User: How can a minibinder cover a greasy helical patch that is ringed by charged side chains, most of them basic? The target is holo-ACP synthase from Bacillaceae.

Target sequence: MNGIGIDLVDVERIKTLYERWGIRPLQMIFTQEELNLTKSKTQDFNWNSLAGRYALKEAIIKSLPNTQIFSLKDIEILRGHSKEPVINLKGKAADSFSHLQWRCSISHDKNLATAIAMNIGGSQ

Starting binder: QRLFRVEGDSPDARKANEFIAVLQALVEQGARFGELFFTFFDFLERLGFTREQADELADSMERAEPEYSGSTRARYYAYVAVYAPIVQRILEER

The predicted pose of the binder on its target:
């Protein structure tokens, strides 16, 4: 049976966290690669992209059994050649779930980012 | 008193202990990491923490994280175990 998860996040929540506290809270959620992928040449973050990645991490967690909690950095959301999200599980998430295949999507509208994730159980 | 709490009866100590109780209630209600995470930083603001003090807490929480595996409850206890002693020290320095 395939698991599915969905999440919504207020983009301003992510932005306000950074404005208030600087980079450190983002470093607790995102890998350096994820932060690099979302920075412009002027060092400004793309807040929609960061919030979308956060929402996708949460959607992935919701799609999995409740008995497995790991660092959000263990669910790394990279960018493919067509700019599509690519899920890279690391650490304890990889130990438990590297066999799963994923379908996912991220969308933004105004101040909201949403993501959906479905695991297919290794094409079973 | 027997849980992770800040000692003393100052207004700051009482406020910190109210925040710890809220975090505990969220864990008992099944709150996910993100809700605990954002709530934690809200409380640091209300306690008047500087960025440097918040960085210290964040660093300490990440150092403790590998020792707690498996569940949102374990993450809550790691946060509170790190949070209360550091908050205690910071409030005593005021």
């Amino acid at each position: 049976m395939n698991g599915i998860g969905i999440d919504l996040v207020d983009v301003e929540r992510i932005k306000t966290l950074y404005e208030r506290w600087g980079i450190r809270p983002l470093q607790m959620i995102f890998t350096q690669e994820e932060l690099n992928l979302t920075k412009s040449k002027t060092q400004d973050f793309n807040w929609n992209s960061l919030a979308g990645r956060y929402a996708l991490k949460e959607a992935i967690i919701k799609s999995l059994p409740n008995t497995q909690i790991f660092s959000l950095k263990d669910i790394e959301i990279l960018r493919g050649h067509s700019k599509e999200p690519v899920i890279n599980l690391k650490g304890k998430a990889a130990d438990s779930f590297s066999h799963l295949q994923w379908r996912c999507s991220i969308s933004h509208d105004k101040n909201l980012a949403t993501a959906i994730a479905m695991n297919i159980g290794g094409s079973q | 008193q027997r849980l992770f709490r800040v000692e003393g009866d100052s207004p700051d100590a009482r406020k910190a202990n109210e925040f710890i109780a809220v975090l505990q209630a969220l864990v008992e209600q099944g709150a996910r990491f993100g809700e605990l995470f954002f709530t934690f930083f809200d409380f640091l603001e209300r306690l008047g923490f500087t960025r440097e003090q918040a960085d210290e807490l964040a660093d300490s929480m990440e150092r403790a994280e590998p020792e707690y595996s498996g569940s949102t409850r374990a993450r809550y206890y790691a946060y509170v175990a790190v949070y209360a002693p550091i908050v205690q020290r910071i409030l005593e320095e005021r």

Reply: It has to bury the nonpolar surface while leaving the charges paired or exposed to water. Every structure and binding effect here is computed, not measured. Edits are always in the binder, and the partners they contact are the target's.

User: What do D42E and T72P do?

Reply: Binder Asp42 has no steady partner, and Thr72 grazes Ile69. Computed binding goes up, making this candidate the current lead, with both edits carried forward. Glu42 only brushes Arg13 and Pro72 has no lasting contact, so the contacts don't explain the gain.

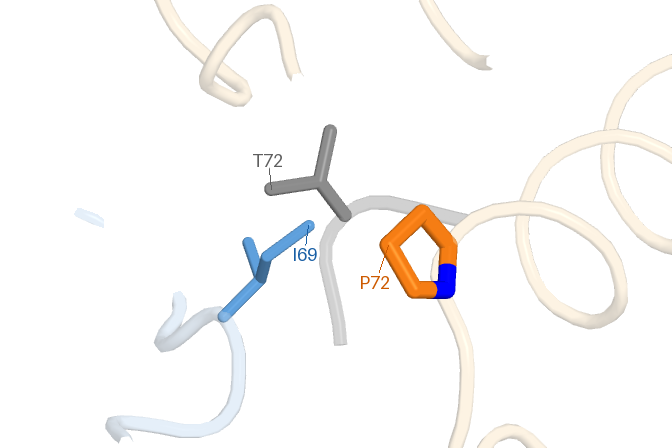
T72P near target Ile69, with the old side chain gray, the new one orange and the target blue. Each close-up shows one of several predicted models, with close polar atoms joined by dashes; the discussion ignores those that don't recur across predictions.

User: What about R32T with F49L?

Reply: In the binder's loops, Arg32 pairs with Glu58 while lying against the like-charged Lys62, and Phe49 skims Arg20 and Trp21. The predicted effect is negative, so the lead stands. Thr32 hydrogen-bonds to Glu58, and Leu49 skims only Trp21. Losing the salt bridge may outweigh relieving the repulsion.

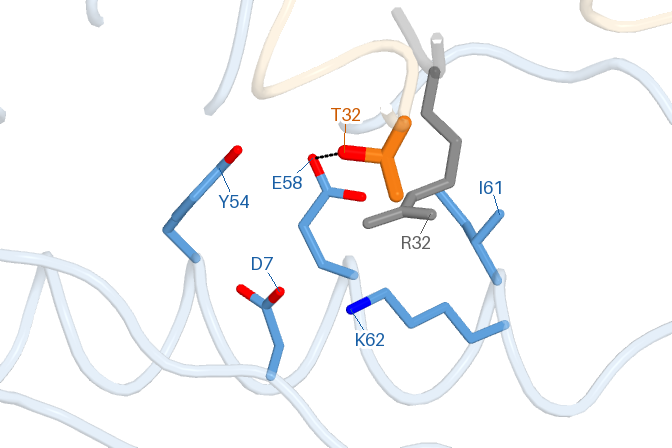
R32T with target Asp7, Glu58 and Lys62.

User: And E42Y with R51W?

Reply: Binder Glu42 brushes Arg13, while Arg51, on helix 3, hydrogen-bonds to the Glu19 backbone and rests on Trp21 and Gly22. Predicted affinity falls sharply. Tyr42 finds no partner, and Trp51 bonds to the Trp21 backbone instead. Binder Glu45 loses its Trp21 contact, perhaps crowded out by the new ring.

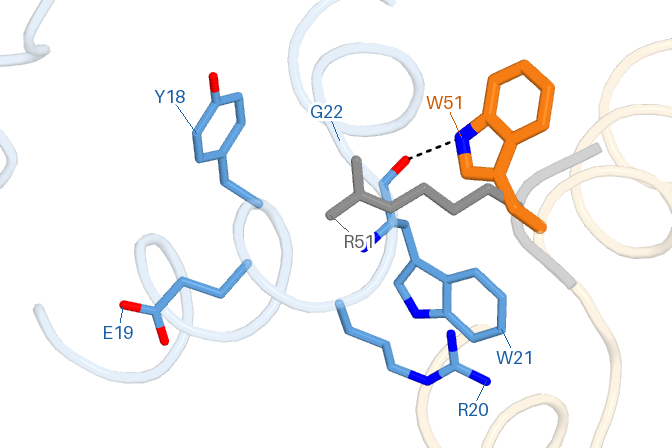
R51W with target Glu19, Trp21 and Gly22.

User: How do F37Y and L44M fare?

Reply: On binder helix 2, Phe37 nestles among Leu17, Pro25, Met28 and Ile29, and Leu44 lies against Trp21. The calculation strongly disfavors the pair. Met44 retains Trp21, but Tyr37 shifts to Met28 and Leu72. A hydroxyl may suit that nonpolar pocket poorly, though neither edit is isolated.

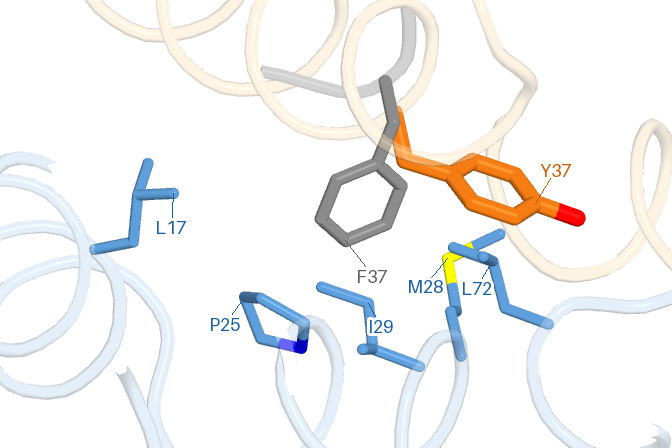
F37Y with target Leu17, Pro25, Met28, Ile29 and Leu72.

User: What happens with F38N, Y68E and G70P?

Reply: Binder Phe38 covers Arg13, Ile14, Leu17 and Tyr54; in a loop, Tyr68 grazes Lys92 and Gly70 has no steady partner. Computed binding goes down. Asn38 offers just a hydrogen bond to Tyr54, and the loop gains nothing. Lost nonpolar coverage is a plausible cause.

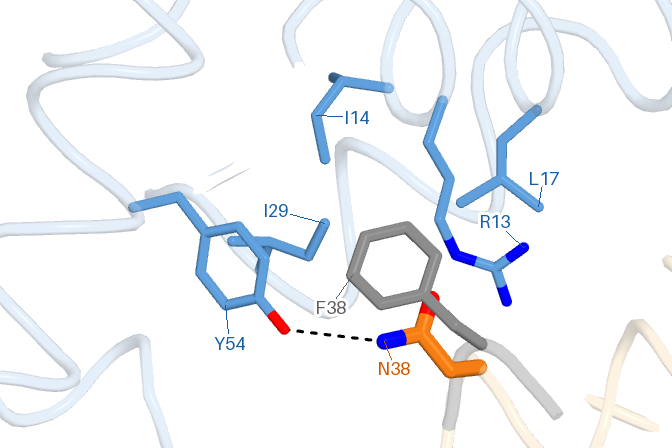
F38N with target Arg13, Ile14, Leu17 and Tyr54.

User: Suppose the edits are F33M, R51A and A58D?

Reply: Binder Phe33 touches Leu72, Arg51 holds the Glu19 backbone, and Ala58 sits against Arg24 and Met28. This is predicted to be very damaging. Met33 moves to Ile69, and Ala51 keeps Trp21 but loses the hydrogen bond. Asp58 pairs with Arg24 as binder Glu62 lets go, so the added acid may merely displace an existing bridge.

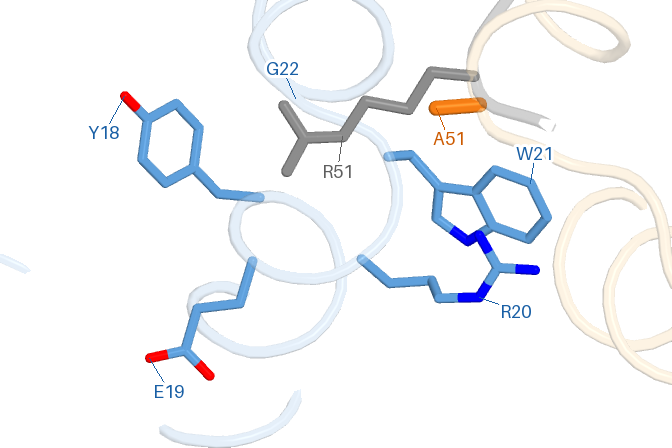
R51A with target Glu19, Trp21 and Gly22.

User: What of F33G with R75Q?

Reply: Binder Phe33 leans on Leu72, and Arg75, on helix 4, on Ile69. Predicted affinity drops steeply. Neither replacement keeps a steady contact, and binder Arg32 loses its bridge to Glu58. Lost packing probably matters, and glycine may also loosen helix 2.

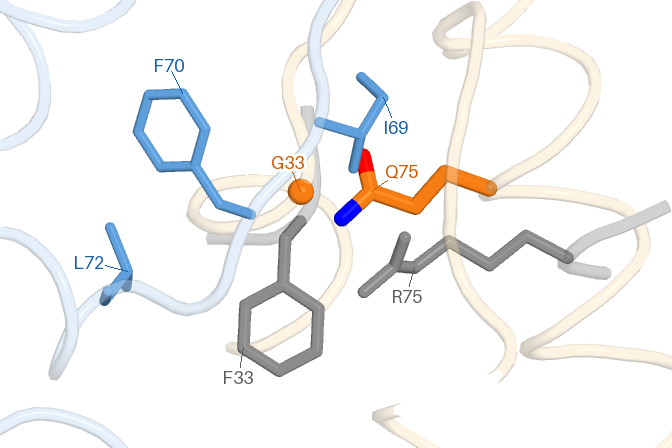
R75Q and F33G with target Ile69, Phe70 and Leu72.

User: And F37Y with R75M?

Reply: Binder Phe37 fills the pocket around Pro25 and Ile29, while Arg75 meets Ile69. The calculation disfavors this candidate. Tyr37 again shifts toward Leu72, and Met75 loses Ile69. The repeated shift suggests that the pocket rejects the hydroxyl.

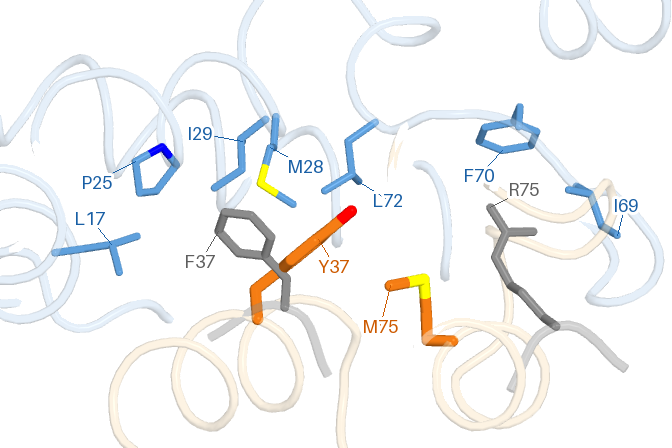
F37Y and R75M with target Pro25, Met28, Ile29, Ile69 and Leu72.

User: How about R51I, A58W and E62D?

Reply: Along binder helix 3, Arg51 bonds to the Glu19 backbone, Ala58 touches Arg24 and Met28, and Glu62 bridges Arg24 and Lys73. The predicted effect is negative. Trp58 adds Trp21 and Pro25, but Ile51 loses the hydrogen bond, Asp62 loses Lys73, and binder Glu45 leaves Arg20 and Trp21. The extra packing apparently cannot repay those losses.

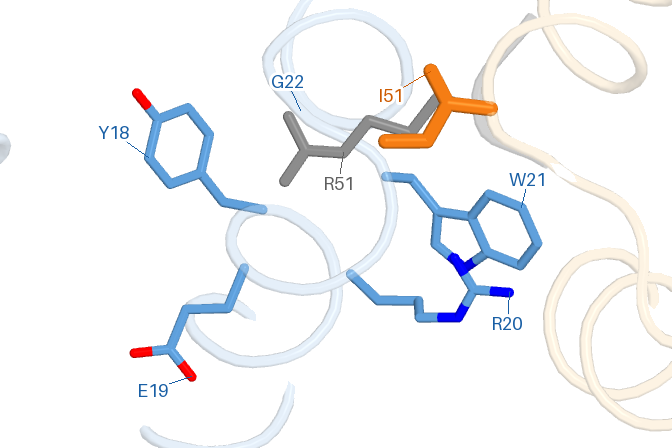
R51I with target Glu19, Arg20 and Trp21.

User: What do R32Q and D59E give?

Reply: Binder Arg32 forms a salt bridge with Glu58, as Asp59 does with Arg24. Computed binding goes down. Glu59 preserves its bridge, while Gln32 hydrogen-bonds to Glu58 and Lys62. As with threonine, neutral hydrogen bonds may be a poor substitute for arginine's charge.

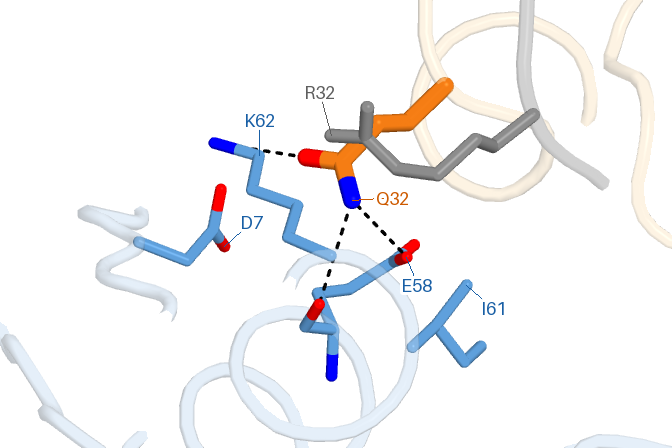
R32Q with target Asp7, Glu58 and Lys62.

User: And F38Y, E45I and F49Q together?

Reply: Binder Phe38 covers the patch around Ile14 and Tyr54, Glu45 pairs with Arg20 and touches Trp21, and Phe49 skims those same two. Predicted affinity falls far below the current lead's. No reliable bound arrangement emerges, so contacts cannot identify a cause.

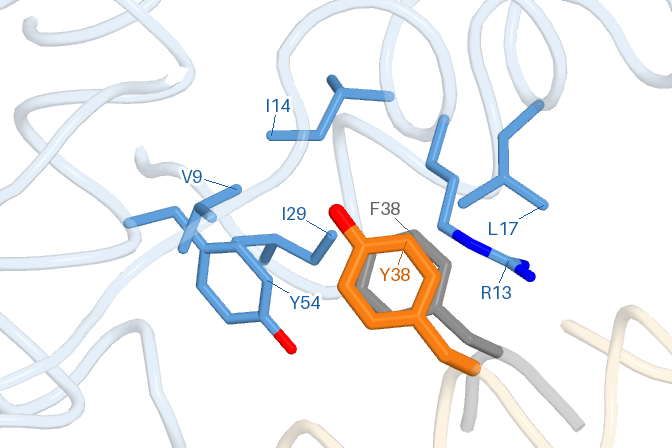
F38Y with target Arg13, Ile14, Leu17 and Tyr54.

User: What about F37L with E62D?

Reply: Binder Phe37 contacts Leu17, Pro25, Met28 and Ile29, and Glu62 pairs with Arg24 and Lys73. The edits are predicted to be tolerated, with binding about level, and the lead is unchanged. Leu37 retains Met28 and Ile29, and Asp62 keeps both bridges here. Preserving nonpolar character and charge seems sufficient.

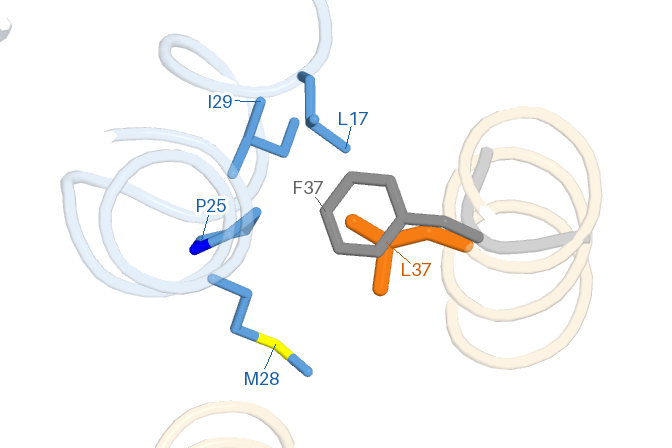
F37L with target Leu17, Pro25, Met28 and Ile29.

User: How do F38I, E45A and G48D fare?

Reply: Binder Phe38 covers Arg13, Ile14, Leu17 and Tyr54, Glu45 bridges to Arg20, and loop residue Gly48 has no steady partner. Predicted affinity rises, and this candidate becomes the current lead, carrying all three edits forward. Ile38 keeps Arg13 and Tyr54, Ala45 still lies against Arg20 and Trp21, and Asp48 grazes Arg20.

Some packing disappears, including binder Phe33 on Leu72. However, binder Glu35 gains a salt bridge to Arg13 and a backbone hydrogen bond to Tyr54, and binder Thr39 bonds to Arg13. Smaller side chains may let helix 2 settle differently, though no single edit can take the credit.

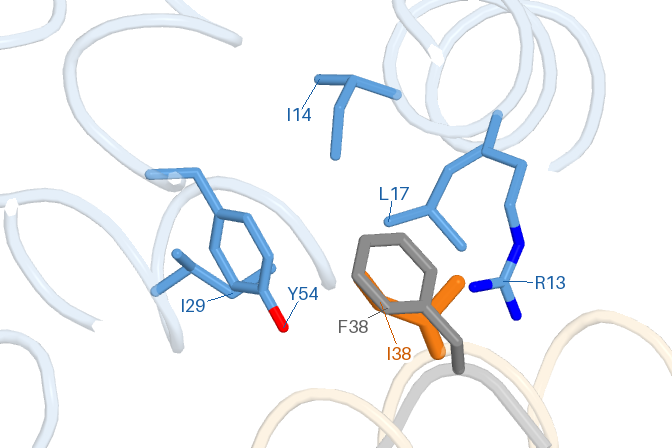
F38I with target Arg13, Ile14, Leu17 and Tyr54.

User: From there, what do F37L and I38M do?

Reply: Binder Phe37 now touches Pro25, Met28 and Ile29, and Ile38 meets Arg13 and Tyr54. Computed binding holds about steady, and neither edit is kept. Leu37 gives up Pro25, while Met38 keeps the same partners. Both positions appear to accept some variety in nonpolar shape.

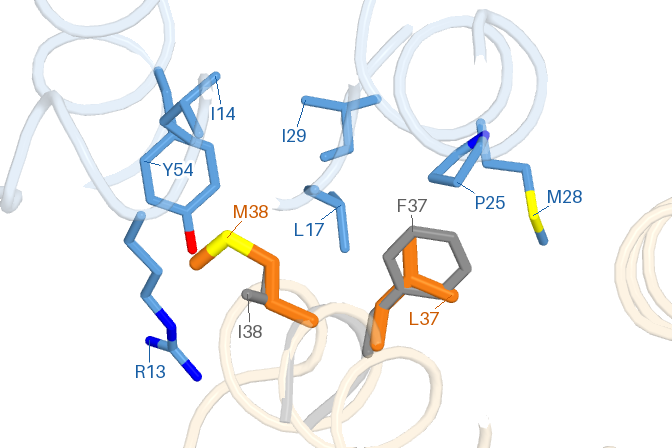
I38M and F37L with target Arg13, Pro25, Met28, Ile29 and Tyr54.

User: And D9A, L44A and I86F?

Reply: Binder Leu44 rests on Trp21, whereas Asp9 and Ile86 have no lasting target contact. The predicted effect is strongly negative. Ala44 still reaches Trp21, but binder Phe37 loses Pro25 and Ile29. Thinner cover over Trp21 could be responsible, or the other edits, still without partners, could disturb the binder's fold.

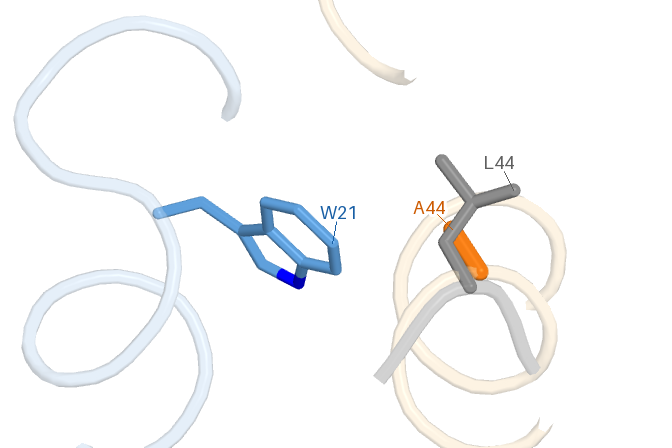
L44A with target Trp21.

User: What happens with R32T, L44A and A58G?

Reply: Binder Arg32 now bridges Asp7 and Glu58, Leu44 meets Trp21, and Ala58 brushes Arg24 and Met28. Computed binding goes down sharply. Thr32 trades the bridges for a hydrogen bond to Glu58, while Ala44 and Gly58 keep their neighbors. Lost charge, reduced bulk and a more flexible helix may all contribute.

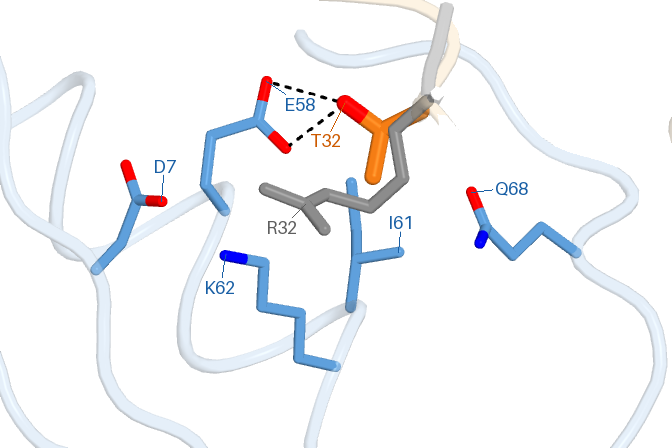
R32T with target Asp7, Glu58 and Lys62.

User: What about A45L, F49W and S71I?

Reply: Binder Ala45 lies against Arg20 and Trp21, Phe49 touches Trp21 and makes a backbone hydrogen bond to Arg20, and Ser71 grazes Ile69. The calculation heavily disfavors this candidate. Its placement on the target is too uncertain to read contacts, so crowding near Trp21 is only a guess.

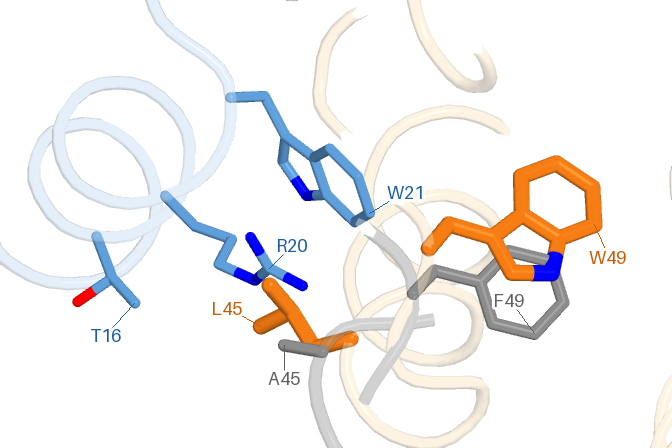
A45L and F49W with target Thr16, Arg20 and Trp21.

User: Which design comes out best, and what does this target want?

Reply: The best carries F38I, D42E, E45A, G48D and T72P. Its predicted binding exceeds the starting design's, and its interface is modeled with confidence.

Final binder: QRLFRVEGDSPDARKANEFIAVLQALVEQGARFGELFITFFEFLARLDFTREQADELADSMERAEPEYSGSPRARYYAYVAVYAPIVQRILEER

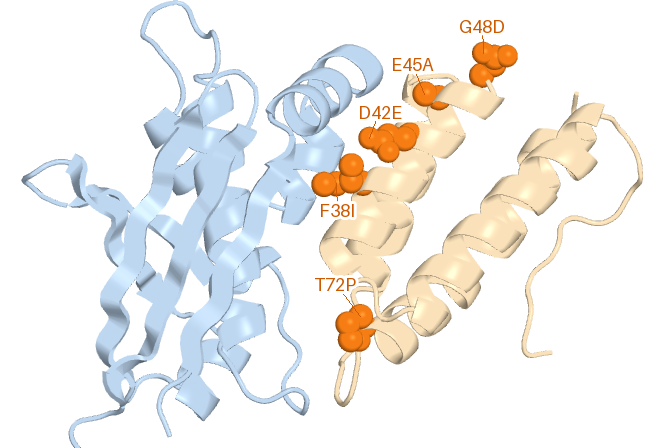
The final complex, with the target pale blue, the binder pale orange and side chains that differ from the start as orange spheres.

The predictions favor a nonpolar face on binder helix 2: phenylalanine or leucine at 37 against target Met28 and Ile29, and isoleucine or methionine at 38 against Arg13 and Tyr54. Binder Phe41, Leu44, a small Ala45 and the neighboring Phe49 surround target Trp21.

Around that core, they favor complementary charge: binder Arg32 facing target Asp7 and Glu58, acids at 35 and 42 facing Arg13, and acids at 59 and 62 facing Arg24, with 62 also reaching Lys73. Binder Arg51 and Arg75 add hydrogen bonds to the target's backbone.

They disfavor candidates with tyrosine at 37, asparagine or tyrosine at 38, replacements for Phe33, Leu44 or those arginines, or added bulk at 45 and 49. Because the edits come in groups, each of these preferences remains an inference.